# Shaping a nanobody against a DUF4158 protein

The starting design is a 124-residue nanobody that meets its target, a DUF4158 domain-containing protein from Actinomycetes, mainly through the CDR1 and CDR3 loops.

Target: MARTIDEDELIEHWSLAGAELTLLAGKRGPTKLACALLLKFHQRHGQFPRGRTDLPDDAVEFVAKVVKVPAADLALYSWEGRTFE

Starting design: QVQLVESGGGLVQAGGSLRLSCAASRRYSYLNIMAWFRQAPGKEREFVAKINLFTGSTTYGDSVKGRFTISRDKGKNTVYLQMDSLKPEDTAVYYCAADLGPDIYTSPEDWMYWGQGTQVTVSS

Computed backbone of the complex, before any changes:
């Protein structure tokens, strides 16, 4: 089920601080987007998402704009067997 | 919501100076970078200057380098544009912009938040 998240909630829970942007600076494309989403999800929930369906579409779109990676690139990231670092 | 409010625009004679201000909502402490753009009638929106709010690093468009200075208020999401040695070609609506992402972009389409603009008119 898709959810609509208002902008205040997106900024509060899904934006990245300068230090977090620096941490991700060496990553590219699908990996950068996925790592940003995993970081913010873990910060909020205390655990990593079980897969793509745990990530709200609105959050994916927002984080994609923040890190300047097309949201569609997330489809190239493998959720099944990934190693969390 | 992120809201940007520009002020300080007006009419000034060539050779004169003007200082623009832009304040972002205090509810949004995650802004990484702020910028000024401008748009003259019949032209595309043009990058003027940007500043990284954490490092203080600044970048200027070629047409304003040496004449305009972007600065920030310490500890606040407020930036200024000091415009010196103004020319009639500086006449434009000046827009404040802000973004949450990396500080490497100067194209208007890369910026998430925009003010309403303030008119600067430089008479000869």
């Amino acid at each position: 089920m898709a959810r609509t998240i208002d902008e205040d909630e997106l900024i509060e829970h899904w934006s990245l601080a300068g230090a977090e942007l620096t941490l991700l600076a060496g990553k590219r494309g699908p990996t950068k987007l996925a790592c940003a989403l995993l970081l913010k999800f873990h910060q909020r929930h205390g655990q990593f998402p079980r897969g793509r369906t745990d990530l709200p579409d609105d959050a994916v779109e927002f984080v994609a704009k923040v890190v300047k990676v097309p949201a569609a690139d997330l489809a190239l990231y493998s959720w099944e067997g990934r190693t969390f670092e | 919501q992120v809201q940007l409010v520009e002020s300080g625009g007006g009419l000034v004679q060539a050779g004169g100076s003007l200082r623009l201000s832009c304040a972002a909502s205090r509810r949004y402490s995650y802004l990484n970078i702020m910028a000024w753009f401008r748009q003259a009638p019949g032209k595309e929106r043009e990058f003027v200057a940007k500043i990284n709010l954490f490092t203080g690093s600044t970048t200027y468009g070629d047409s304003v380098k040496g004449r305009f200075t972007i600065s920030r208020d310490k500890g606040k999401n407020t930036v200024y544009l000091q415009m010196d040695s103004l020319k009639p070609e500086d006449t434009a609506v000046y827009y404040c912009a802000a973004d949450l992402g990396p500080d490497i972009y100067t194209s208007p389409e890369d910026w998430m938040y925009w003010g309403q603009g303030t008119q600067v008119t430089v008479s000869s």

Numbering is sequential along each chain, not by an antibody scheme. CDR1 lies along target residues D8, I11, S15 and L21. CDR3 covers the target's hydrophobic F62 and V66 and reaches its charged E7, K65 and K68.

All structures and outcomes here are computed, and none is confirmed by experiment. Each variant mutates the nanobody, starting from the best design so far, and is compared with that design.

## 1. Y113→H

Problem: What does a smaller ring do in CDR3?

Solution: Y113→H is predicted to impair binding. Tyrosine hydrogen-bonds to target E7, which histidine may be too short to reach, though the variant's placement is uncertain.

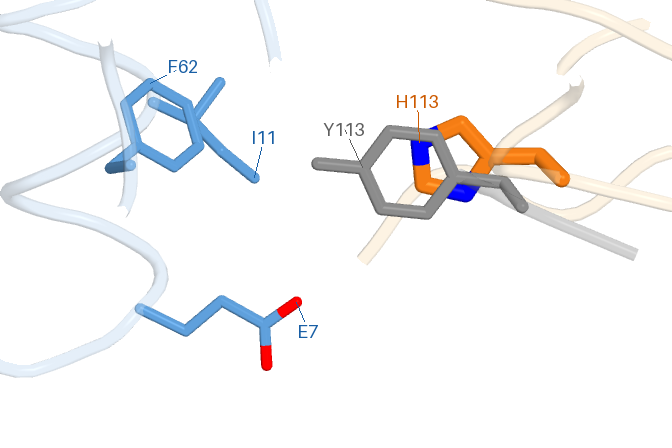
Y113→H near target E7, I11 and F62, with the old side chain gray, the new orange and target residues blue. Throughout, dashed lines are the polar contacts of just the one model drawn; only those that persist from model to model count as bonds in the text.

## 2. Y28→I

Problem: What if this CDR1 aromatic becomes aliphatic?

Solution: Y28→I scores about the same and is not kept. Tyrosine rests against target I11, while isoleucine only grazes it. Binder R26 takes over from R27 in the salt bridge to target D8.

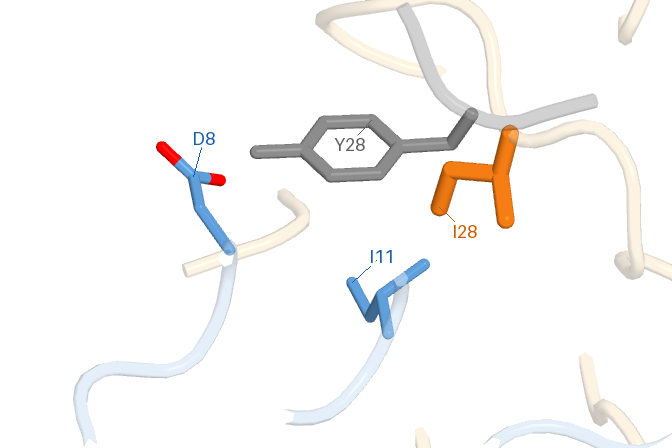
Y28→I beside target D8 and I11.

## 3. D110→S

Problem: How does removing this CDR3 charge affect the design?

Solution: D110→S is computed to be neutral, and aspartate stays. Both residues hydrogen-bond to target K68 through their backbone, which probably explains the tolerance. Binder R26 again replaces R27 at target D8.

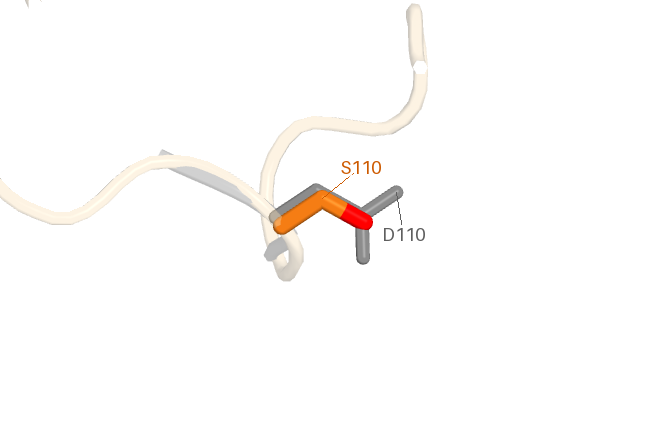
D110→S, with no target residue near enough to draw.

## 4. L100→W/M112→V

Problem: What if one CDR3 hydrophobic residue grows while another shrinks?

Solution: This variant is predicted to bind more weakly. Both original residues lie against target F62 and V66, with methionine also touching K65. The replacements have no reliable placement, and neither can be blamed alone.

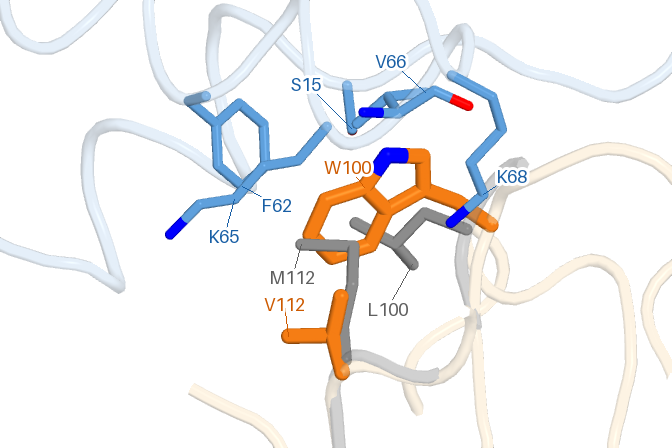
L100→W/M112→V overlaid on the earlier pose, near target F62, K65 and V66.

## 5. Y113→W

Problem: How does a larger ring fare at this CDR3 position?

Solution: Y113→W is computed to be unfavorable, and its pose is uncertain. Like histidine, tryptophan lacks tyrosine's hydroxyl, suggesting that the hydrogen bond to target E7 matters more than aromatic character.

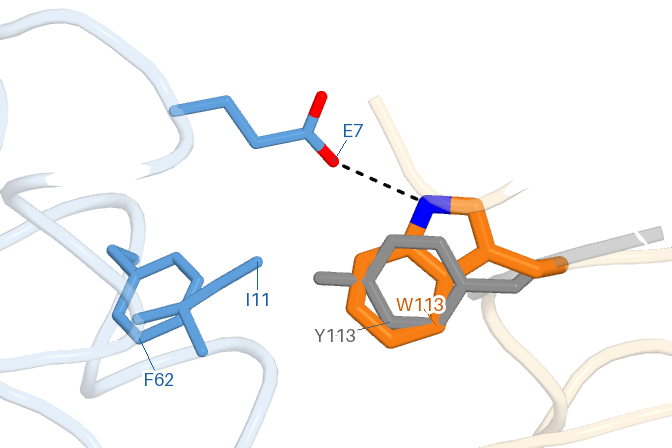
Y113→W near target E7, I11 and F62.

## 6. Y30→N

Problem: What happens when a small amide replaces this CDR1 ring?

Solution: Y30→N is predicted to improve binding greatly and is carried forward. Where tyrosine leans on S15 in a target loop, asparagine hydrogen-bonds to it, so a compact polar group seems to suit this spot. Binder R26 also replaces R27 at target D8, but that switch accompanies neutral variants too.

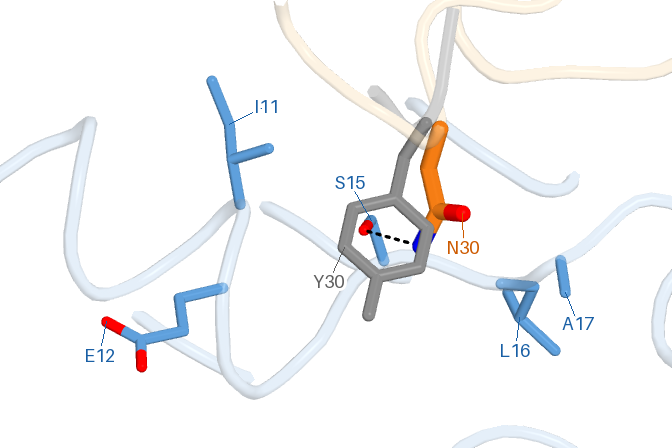
Y30→N beside target S15, L16 and A17.

## 7. L100→K/M112→L

Problem: What follows from pairing a new charge with a conservative swap in CDR3?

Solution: The pair scores far below the best design so far. Packing against target F62, K65 and V66 gives way to an unreliable pose. Burying lysine's charge is a plausible cost, although the mutations are not separated.

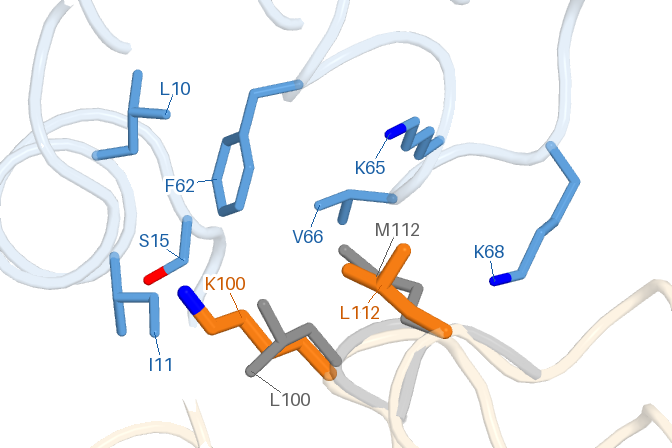
L100→K/M112→L overlaid on the earlier pose, near target I11, F62 and V66.

## 8. L100→F

Problem: How does a phenyl ring compare with this CDR3 leucine?

Solution: The variant is predicted to bind more tightly and becomes the best design so far. Leucine touches target F62 and V66, whereas phenylalanine spans I11, S15 and V66, perhaps joining the two sides of the site better. Binder V2 gains a backbone hydrogen bond to target E7, and binder N30 settles against target S15.

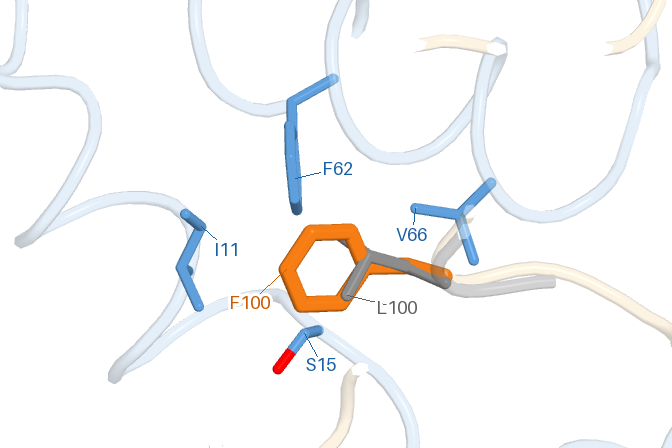
L100→F among target I11, S15, F62 and V66.

## 9. F100→I

Problem: What if a β-branched side chain takes the same position?

Solution: F100→I is computed to be strongly unfavorable. The ring's fit against target I11, S15 and V66 yields to an uncertain pose. Since leucine is accommodated here, shape appears to matter beyond hydrophobicity.

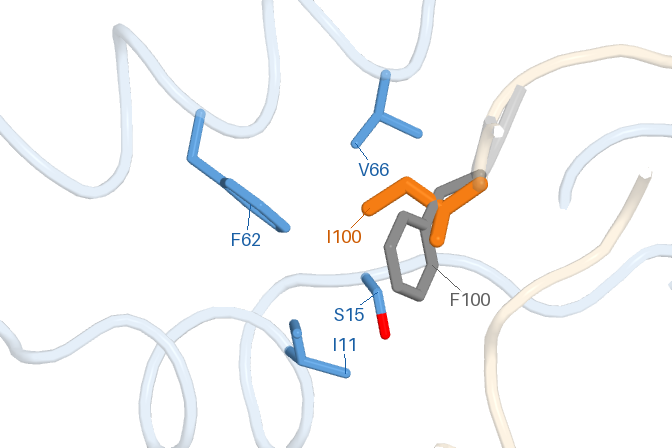
F100→I among target I11, S15, F62 and V66.

## 10. Y105→W

Problem: What does enlarging this CDR3 aromatic do?

Solution: Y105→W is predicted to impair binding. Tyrosine lies against target K68, while tryptophan makes no lasting contact, possibly because the bulkier ring cannot sit the same way.

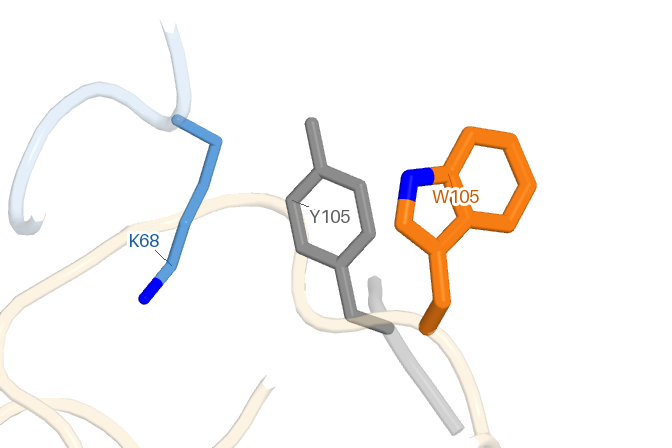
Y105→W beside target K68.

## 11. F100→R/Y113→S

Problem: What if two CDR3 aromatics become a charged and a small polar residue?

Solution: Much weaker binding is predicted, with no dependable pose. Arginine brings charge toward target I11 and V66, and serine probably cannot reproduce tyrosine's hydrogen bond and packing with target E7. Either could be responsible.

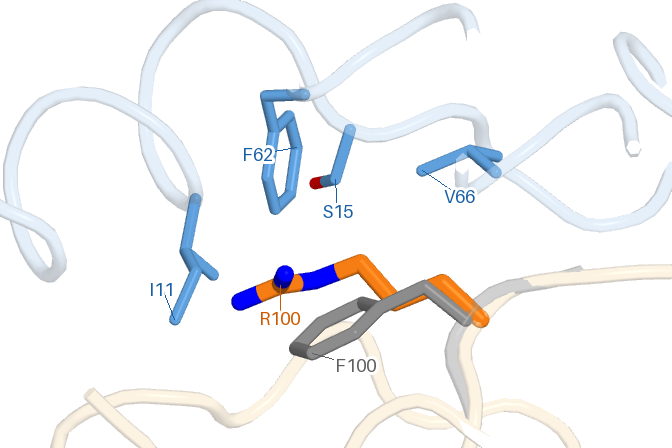
F100→R overlaid on the earlier pose, near target I11, S15, F62 and V66.

## 12. D99→E

Problem: What is the effect of lengthening this CDR3 acid by one carbon?

Solution: D99→E scores far below the best design so far. The salt bridge to target K68 survives, but binder F100 loses contact with target S15 and V66. The longer side chain may keep its bridge by displacing the loop.

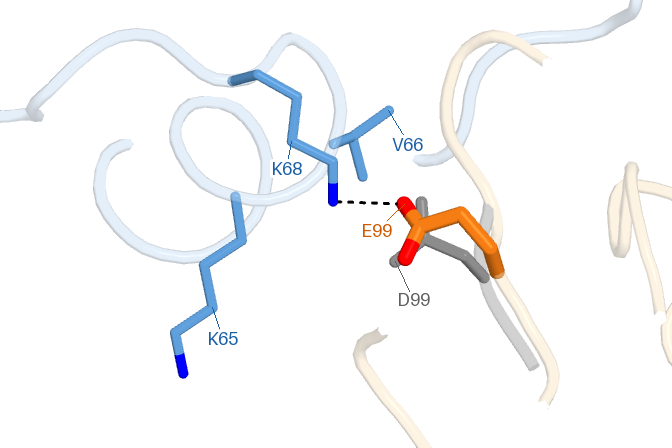
D99→E near target K65, V66 and K68.

## 13. G101→S

Problem: What happens when this CDR3 glycine gains a side chain?

Solution: G101→S is predicted to impair binding severely. Glycine only brushes target L21 and V66; serine hydrogen-bonds to the V66 backbone and touches target K68, as binder I104 now does. However, binder V2, Y105 and M112 lose contacts with target E7, K68 and F62, respectively. Making room for serine apparently disturbs the wider interface.

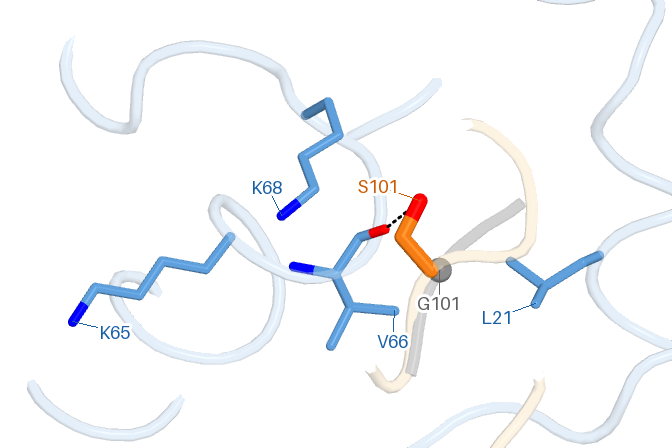
G101→S near target L21, V66 and K68.

## 14. T55→S/F100→L

Problem: What comes of trimming a CDR2 threonine while restoring the CDR3 leucine?

Solution: The combination is computed to be unfavorable. Neither residue at binder position 55 holds a target contact. Leucine returns to target F62 and V66, leaving I11 and S15, and binder V2 loses its bond to target E7. This mirrors variant 8, making leucine the likelier cause.

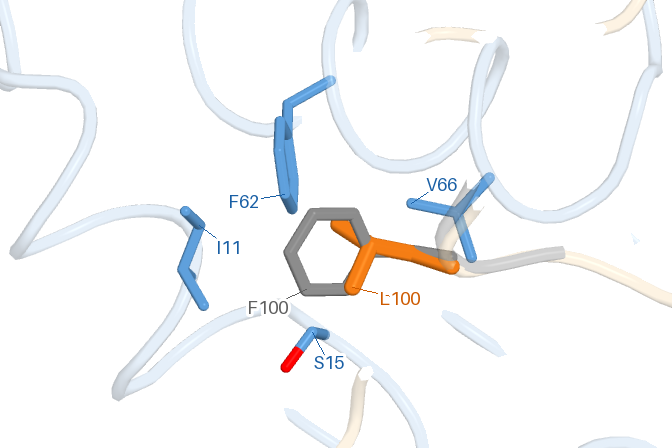
F100→L among target I11, S15, F62 and V66.

## 15. F100→V/G101→P

Problem: How does CDR3 respond to a smaller side chain and a stiffer backbone?

Solution: This variant is predicted to bind far more weakly and cannot be placed reliably. Valine may fail to span target I11, S15 and V66, and proline may crowd glycine's place near target L21. Their separate effects are unknown.

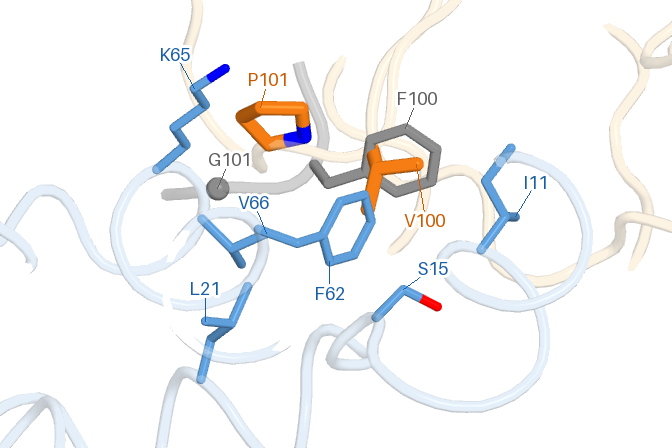
F100→V/G101→P near target I11, S15, L21 and V66.

## 16. F100→P

Problem: What does proline alone do in place of the CDR3 phenylalanine?

Solution: F100→P is computed to be highly unfavorable, leaving the pose in doubt. Proline constrains the backbone and probably lacks the reach to replace phenylalanine against target I11, S15 and V66.

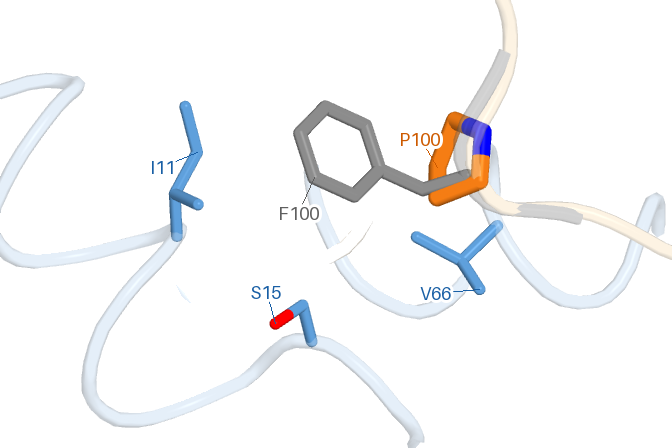
F100→P overlaid on the earlier pose, near target I11, S15 and V66.

## 17. N30→I

Problem: What if this CDR1 amide becomes a similarly sized hydrocarbon?

Solution: N30→I scores far below the best design so far. Asparagine hydrogen-bonds to target S15 and nestles against S15, L16 and A17. Isoleucine's side chain cannot form that bond, which may explain its uncertain placement.

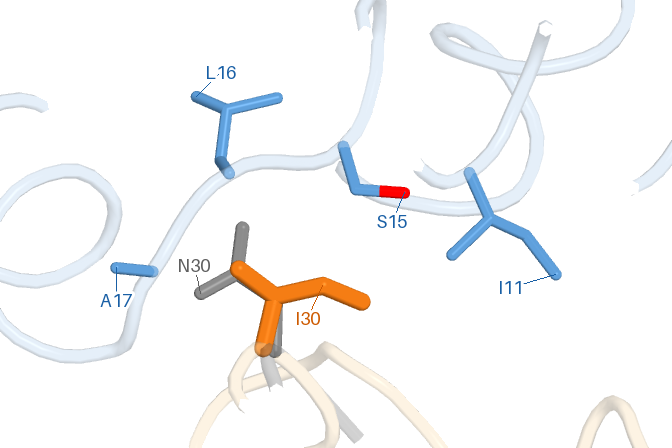
N30→I beside target S15, L16 and A17.

## 18. S29→K/N32→Q

Problem: How do a positive charge and a longer amide fare in CDR1?

Solution: Together they are predicted to improve binding, and both are kept. Serine has no lasting contact, whereas lysine lies along target E12, forming a salt bridge and a hydrogen bond to its backbone. Glutamine retains asparagine's contact with target L21 and adds a hydrogen bond to the target L16 backbone. Extra reach may help both, but neither earns separate credit.

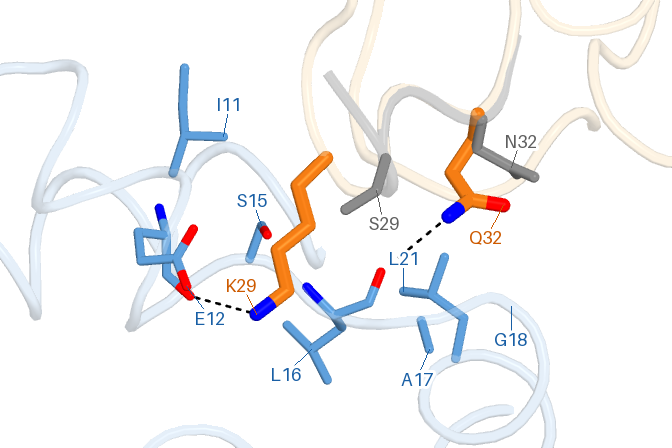
S29→K/N32→Q near target E12, L16 and L21.

## The final design

The overall best carries S29→K/Y30→N/N32→Q/L100→F and is predicted to bind far more tightly than the start, with a confidently modelled interface.

Final design: QVQLVESGGGLVQAGGSLRLSCAASRRYKNLQIMAWFRQAPGKEREFVAKINLFTGSTTYGDSVKGRFTISRDKGKNTVYLQMDSLKPEDTAVYYCAADFGPDIYTSPEDWMYWGQGTQVTVSS

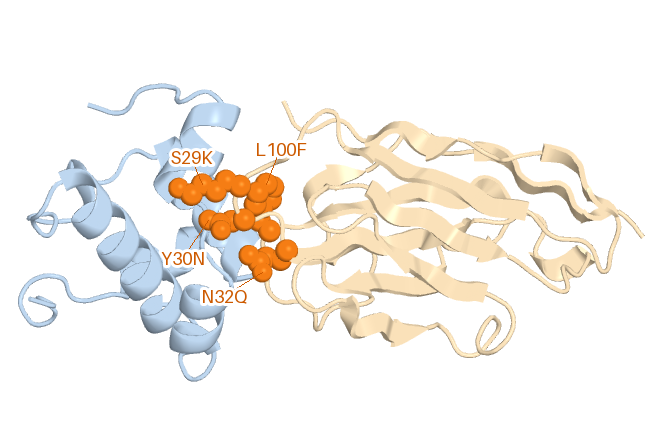
The final complex, with the target pale blue, the binder pale orange and mutated side chains as orange spheres.

## What this target wants

In CDR3, the predictions favor phenylalanine at 100 against target I11, S15 and V66, flanked by glycine at 101 and a short acid at 99 that pairs with target K68. They also favor tyrosines at 105 and 113, facing target K68 and E7. Binder M112 covers target F62, K65 and V66, though it is never varied alone.

In CDR1, they favor polar partners: asparagine at 30 for target S15 and, as a pair, lysine at 29 and glutamine at 32 for target E12 and the L16 backbone.

They argue against isoleucine at binder position 30 or 100, proline at 100, and added bulk at 99 or 101. Charge at 100 also looks unfavorable, though it is tested only alongside other mutations. Even a conservative change or a new hydrogen bond can lower predicted binding when neighboring contacts are lost.